Student: A tryptophan sits amid a mostly helical patch on our target, an AlpA family phage regulatory protein from Enterobacterales. The binder is a nanobody, numbered sequentially along its chain.

Target: MKQQRKPRAKISTPYPTSGNARKRHTADFLGISDATLNRWEKAGKIPKSFELEKGLSVFDAAEIRSWVDAKKAQREGV

Starting nanobody: DVQLVESGGGLVQPGGSLRLSCAASESIASAGLLAWYRQGPGEQRELVAVITKSGFALYADSVKGRFTISRDNAKNMVYLLMSNLRPEDTAVYYCNRLSNGPWGQGTQVTVSS

The predicted pose of the binder on its target:
């Protein structure tokens, strides 16, 4: 029996201040889709993920938070 | 309480290049964002470039493609390589953590024929 796909719930746990974060948690923190995050990463617009193990990609949470702060500063400084 | 001291400015002709340096008094390996700002005559200070701890850089549109920010955490240095300089790049350049101060003395860049 096929299970109907439900919309993915937003992650409510706080995004880490340091350490590793999964792609989905990072996308949710940024308020974008997984597809958008993948597109930005491939285009070099955001700090890249790395593999801890084959098939397990993570972002450095501190780098993502720093990138957000940098984007905010760039907008204010223009 | 890191002190940042700018150097490498000078007089250069349009189209020329300069590399600015920013020496830190303490390790910057744990520092987050580091940035270059500039202030032209009678203008407000503006953000030119910012770099994350891992080396990811963002630039103001006015310098994109011409300027490169980099950091060397081992040497406690931040750099701004400026290429294809234009008269409107004339300013005092400051290095800072992405904050409102304190500011160093800066280093003067003058682009004039």
């Amino acid at each position: 029996m096929k299970q109907q796909r439900k919309p993915r719930a937003k992650i409510s746990t706080p995004y880490p201040t340091s350490g590793n974060a999964r792609k989905r948690h990072t996308a949710d923190f940024l308020g974008i889709s997984d597809a958008t995050l993948n597109r930005w990463e491939k285009a070099g617009k955001i700090p890249k993920s790395f593999e801890l193990e084959k098939g397990l990609s993570v972002f450095d949470a501190a780098e993502i938070r720093s990138w957000v702060d940098a984007k905010k500063a760039q907008r204010e400084g223009v | 309480d890191v002190q940042l001291v700018e150097s490498g400015g000078g007089l250069v002709q349009p189209g020329g290049s300069l590399r600015l340096s920013c020496a830190a008094s303490e390790s910057i390996a744990s520092a987050g964002l580091l940035a270059w700002y500039r202030q032209g005559p009678g203008e407000q200070r503006e953000l030119v470039a910012v770099i994350t701890k891992s080396g990811f850089a963002l630039y103001a549109d006015s310098v994109k493609g011409r300027f490169t920010i980099s950091r060397d955490n081992a040497k406690n240095m931040v750099y701004l390589l400026m290429s294809n300089l234009r008269p409107e790049d004339t300013a005092v350049y400051y290095c800072n953590r992405l904050s409102n101060g304190p500011w160093g003395q800066g280093t003067q860049v003058t682009v004039s024929s």

Tutor: That is the target's Trp67, on a helix running through Glu63, Ser66, Ala70 and Ala73, beside a loop from Gly44 to Pro47. All structures and outcomes here are computed, and none is confirmed by experiment. Each variant is compared with the parent, the best design so far.

Student: Is the L98Q variant predicted to bind more strongly?

Tutor: No, it appears to bind more weakly. The binder's Leu98, in CDR3, rests against the target's Ala73, and with glutamine the complex cannot be placed reliably. An alanine's methyl group probably offers a polar amide little.

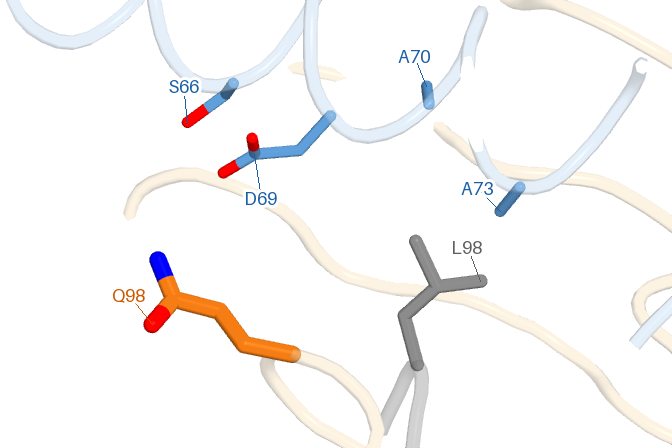
L98Q near the target's Asp69, Ala70 and Ala73, with the old side chain gray, the new one orange and target residues blue. In every panel, a dashed line is a polar contact in that particular model; the description keeps to bonds found in a majority of the models.

Student: Can L58H out-bind the parent in the predictions?

Tutor: No, it falls far short. Leu58, in the binder's CDR2, lies against the target's Ala70 and Lys71. Histidine leaves the binding mode uncertain, perhaps because a rigid, polar ring fits poorly there.

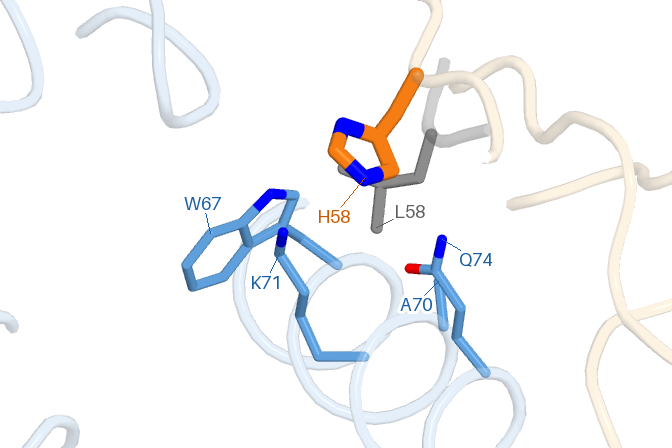
L58H with the target's Trp67, Ala70 and Lys71.

Student: Does V50M/F56I weaken predicted binding?

Tutor: Yes, greatly, and no dependable arrangement emerges. In CDR2, the binder's Val50 meets the target's Ala70, while Phe56 nestles against Trp67 and the Gly44 to Pro47 loop. Losing that broad ring may be costly, but the longer methionine could also be responsible.

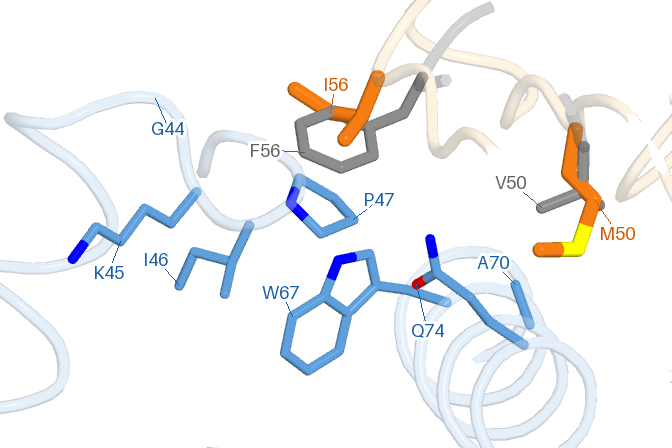
V50M/F56I with the target's Pro47, Trp67 and Ala70.

Student: Is G32K predicted to bind more strongly?

Tutor: Yes, it appears to, and becomes the parent. The binder's Gly32, in CDR1, has no lasting contact, and lysine only grazes the target's Ser66. Neighbouring Leu33 even loses touch with the target's Asp69 and Ala70, so the contacts do not explain the gain.

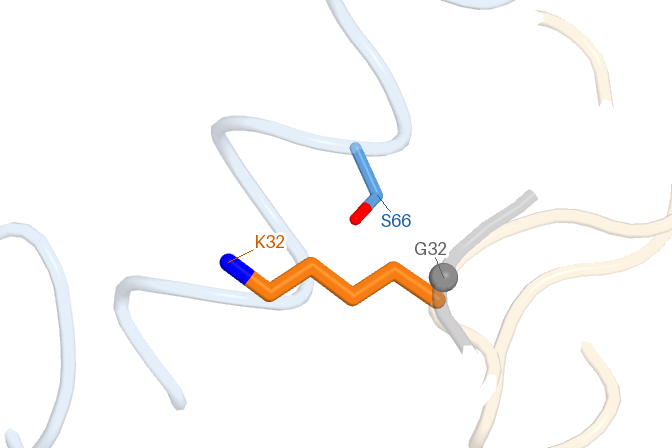
G32K beside the target's Ser66.

Student: Can L33F/S54D out-bind this parent in the predictions?

Tutor: No, it falls well short, without a trustworthy placement. The binder's Leu33 leans on the target's Ser66, and Ser54 in CDR2 hydrogen-bonds to Glu63 through both backbone and side chain. Aspartate might repel that glutamate, or phenylalanine might crowd the helix.

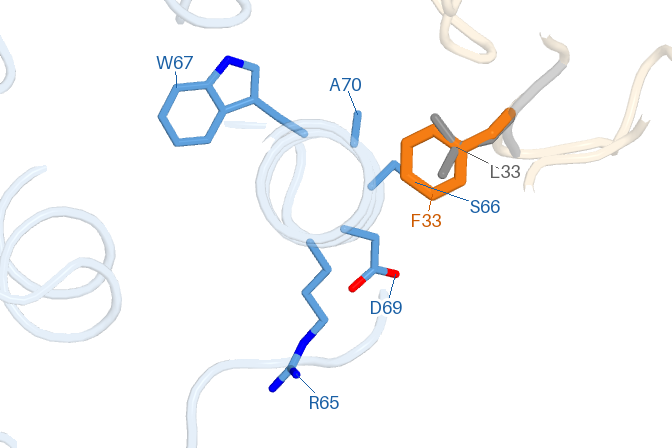
L33F laid onto the parent's pose, near the target's Ser66, Asp69 and Ala70.

Student: Does L33M/L58I weaken predicted binding?

Tutor: Yes, it does. The binder's Met33 keeps the target's Ser66 and adds Asp69 and Ala70, while Ile58 trades Ala70 and Lys71 for Trp67. Isoleucine's branching near the backbone may fit less well, though neither edit is isolated.

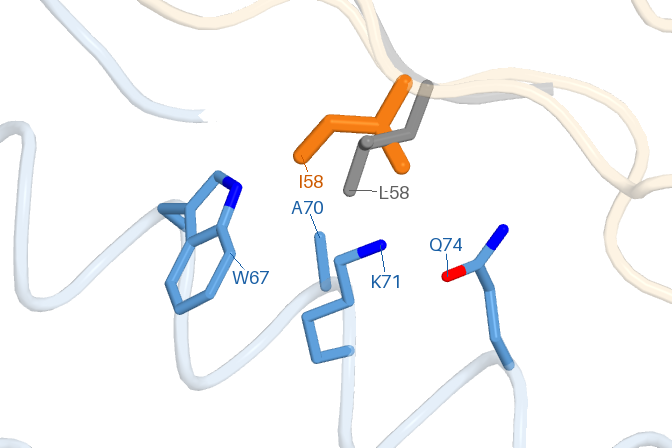
L58I with the target's Trp67, Ala70 and Lys71.

Student: Is S30G predicted to bind more strongly?

Tutor: No, it appears comparable, so the parent stays. Neither serine nor glycine at this CDR1 position engages the target consistently, which fits the result.

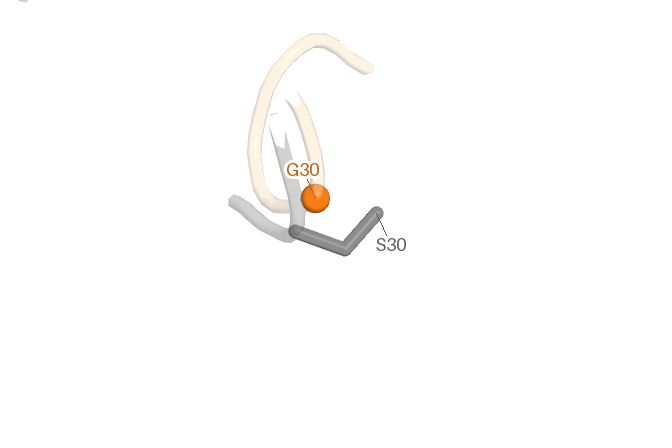
S30G, with no target residue close enough to draw.

Student: Can F56R out-bind the parent in the predictions?

Tutor: No, it falls far short, and its placement is unreliable. This edit alone removes the binder's ring from against the target's Ile46, Pro47 and Trp67. That largely nonpolar surface presumably suits phenylalanine better than a flexible, charged arginine.

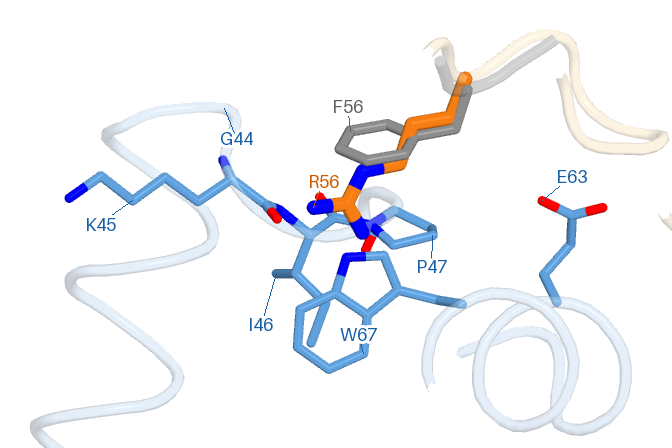
F56R laid onto the parent's pose, beside the target's Ile46, Pro47 and Trp67.

Student: Does T52A/F56Y weaken predicted binding?

Tutor: Yes, sharply, leaving the complex ill-defined. Alanine cannot make the hydrogen bond from the binder's Thr52, in CDR2, to the target's Glu63. Tyrosine keeps a ring for Trp67 and the loop, but adds a hydroxyl that may lack room. Either edit could account for the drop.

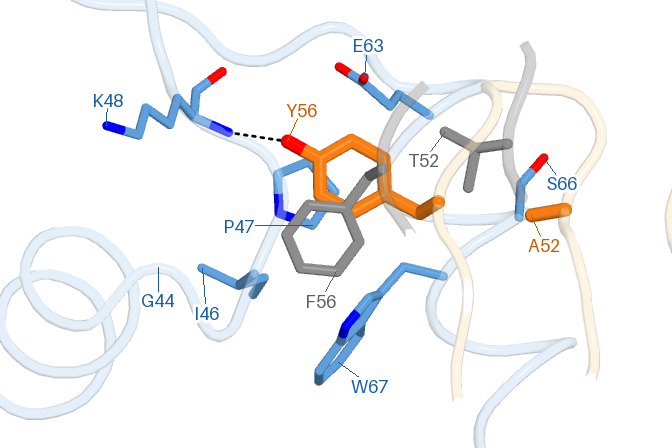
T52A/F56Y with the target's Pro47, Glu63 and Trp67.

Student: Is V50A/L58M predicted to bind more strongly?

Tutor: No, it appears comparable and is not kept. The binder's Ala50 only brushes the target's Ala70, but Met58 covers Ala70 and Trp67 while releasing Lys71, and Leu33 regains Ala70. Flexible methionine may compensate for the smaller neighbour.

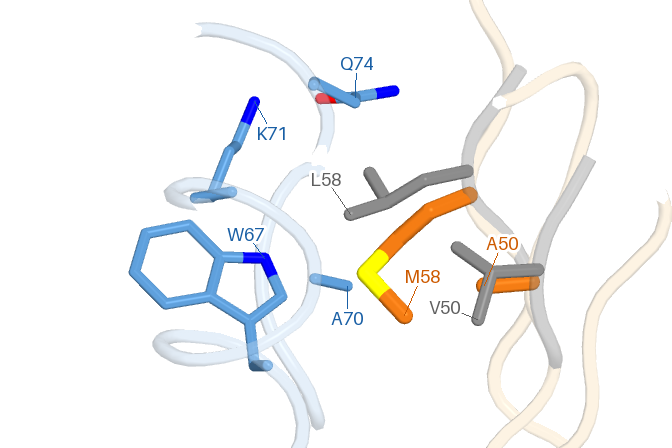
V50A/L58M with the target's Trp67, Ala70 and Lys71.

Student: Can L98E out-bind the parent in the predictions?

Tutor: No, it falls short by a wide margin. In this parent, the binder's Leu98 spans the target's Asp69, Ala70 and Ala73, whereas glutamate holds on to nothing. Together with the glutamine result, this suggests a nonpolar preference, with repulsion from Asp69 possibly adding to the penalty.

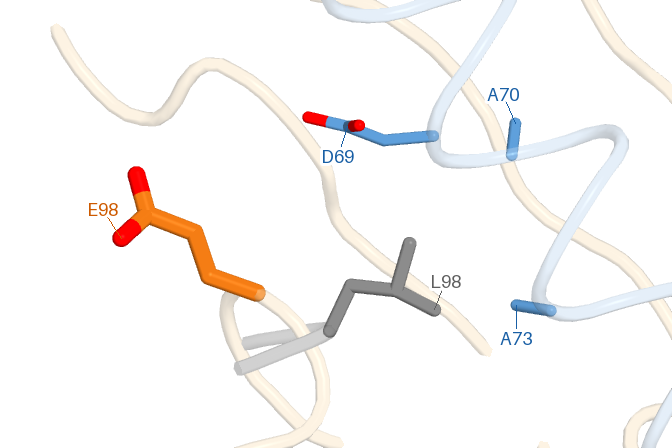
L98E near the target's Asp69, Ala70 and Ala73.

Student: Does S54N/F56L weaken predicted binding?

Tutor: Yes, severely, and no convincing complex forms. The binder gives up both the serine hydroxyl bonded to the target's Glu63 and the ring against Trp67 and the loop. Asparagine is bulkier than serine and leucine lacks a flat face, so both may contribute.

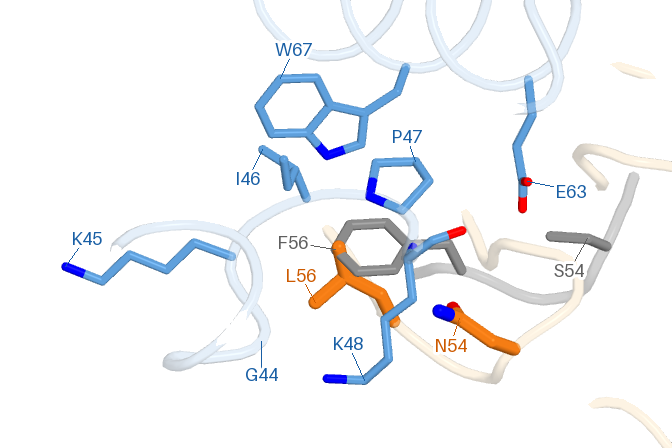
S54N/F56L with the target's Pro47, Glu63 and Trp67.

Student: Is T52I/L98V predicted to bind more strongly?

Tutor: Yes, it appears to, and both edits carry forward. The binder's Ile52 rests on the target's Ser66, giving up threonine's hydrogen bond to Glu63, and the backbone bonds from the binder's Lys53 and Ser54 to Glu63 also go. Val98 only lightly meets the target's Ala73 and Val78, while Leu33 shifts from Ser66 to Asp69 and Ala70. Better nonpolar fit may outweigh the lost bonds, but neither edit can take the credit alone.

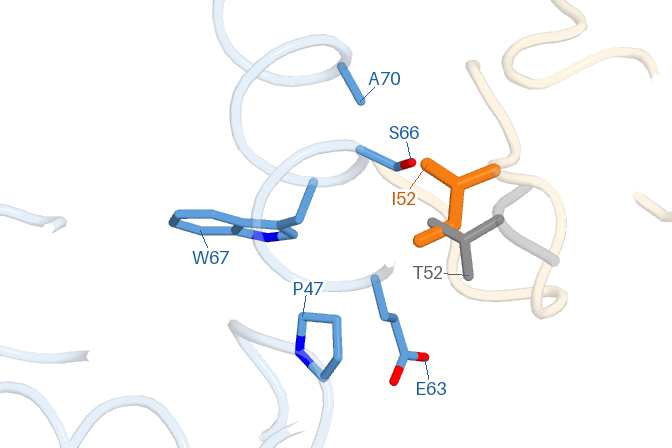
T52I with the target's Glu63, Ser66 and Trp67.

Student: Can I52Y out-bind this parent in the predictions?

Tutor: No, it falls far short, with no settled binding mode. The binder's Ile52 sits against the target's Ser66, where a tyrosine ring is probably too large.

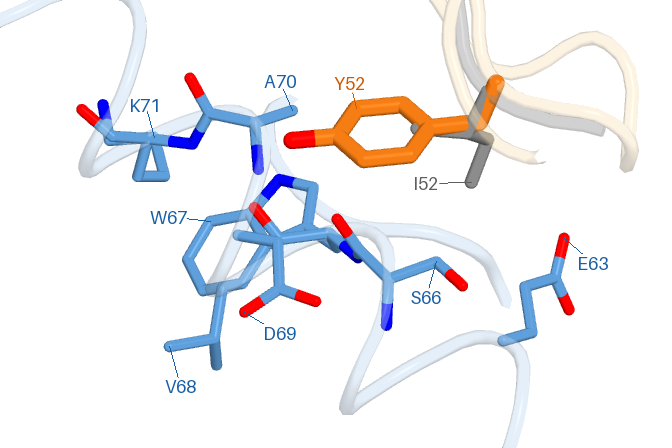
I52Y laid onto the parent's pose, near the target's Glu63, Ser66 and Trp67.

Student: Does L58Y weaken predicted binding?

Tutor: Yes, heavily. Leucine's fit against the target's Ala70 and Lys71 gives way to an uncertain placement. As with histidine, a rigid ring bearing a polar group seems unsuited to this binder position.

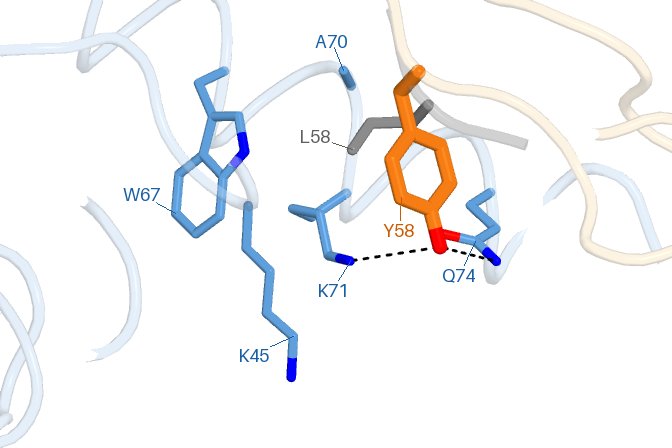
L58Y with the target's Trp67, Ala70 and Lys71.

Student: Is I52T/A57G predicted to bind more strongly?

Tutor: No, it appears to bind much more weakly. The binder's Thr52 still meets the target's Ser66 and recovers its hydrogen bond to Glu63, and Ser54's backbone bond returns too, so the contacts do not explain the loss. Binder position 57 has no regular contact either way, though glycine might loosen CDR2 between Phe56 and Leu58.

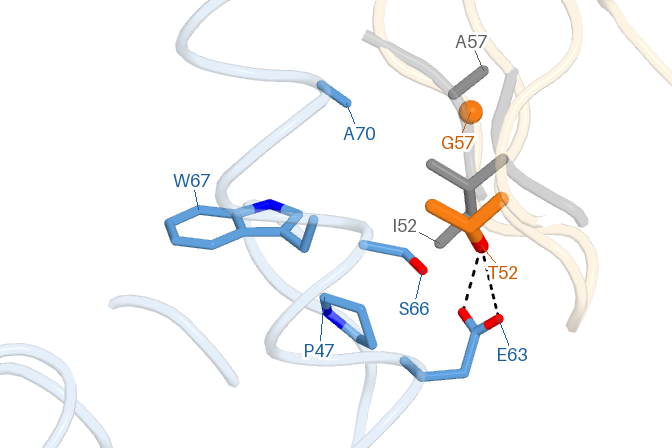
I52T/A57G with the target's Glu63, Ser66 and Trp67.

Student: Can K53E/S99G out-bind the parent in the predictions?

Tutor: Yes, it can, and it becomes the parent. In CDR2, the binder's Lys53 has no persistent contact, and glutamate just skims the target's Ser66. In CDR3, glycine loses Ser99's faint touch on the target's Val78. These marginal contacts explain little, and the two edits cannot be separated.

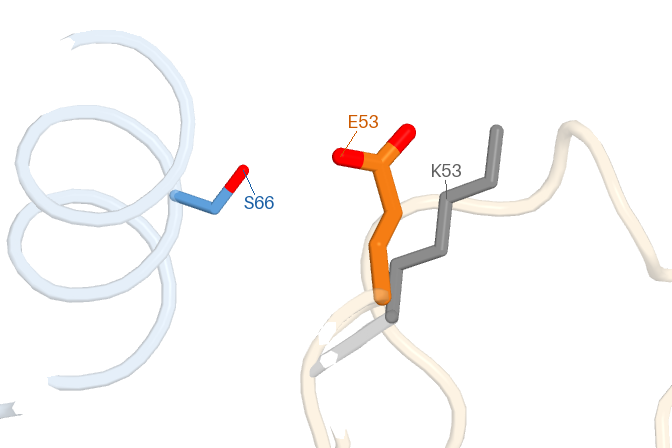
K53E beside the target's Ser66.

Student: Which design comes out best overall?

Tutor: The one carrying G32K/T52I/K53E/L98V/S99G. It is predicted to bind far better than the start, with a confidently modelled interface.

Final nanobody: DVQLVESGGGLVQPGGSLRLSCAASESIASAKLLAWYRQGPGEQRELVAVIIESGFALYADSVKGRFTISRDNAKNMVYLLMSNLRPEDTAVYYCNRVGNGPWGQGTQVTVSS

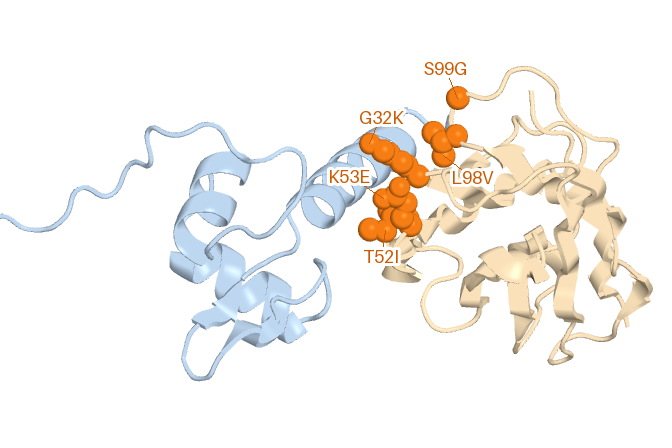
The final complex, with the target pale blue, the binder pale orange and side chains that differ from the start as orange spheres.

Student: What does this target want from a binder?

Tutor: The predictions favor nonpolar side chains of moderate size along its helix: the binder's Leu33 against Asp69 and Ala70, Val50 against Ala70, Ile52 against Ser66, Leu58 against Ala70 and Lys71, and Val98 and framework Leu47 against Ala73. They also favor Phe56 against Trp67 and the adjoining loop. Every variant replacing that ring fares much worse, although only arginine is tried alone.

Hydrogen bonds complete the modelled interface, from the binder's small Ser54 to the target's Glu63, from Tyr59's backbone to Gln74, and from framework Tyr37 to Val78's backbone. Extra bonds to Glu63 do not guarantee a gain.

On the binder, the predictions argue against glutamine or glutamate at 98, tyrosine at 52, histidine or tyrosine at 58, and arginine at 56. Replacing Ser54 or Ala57 also looks risky, though that evidence comes only from paired edits.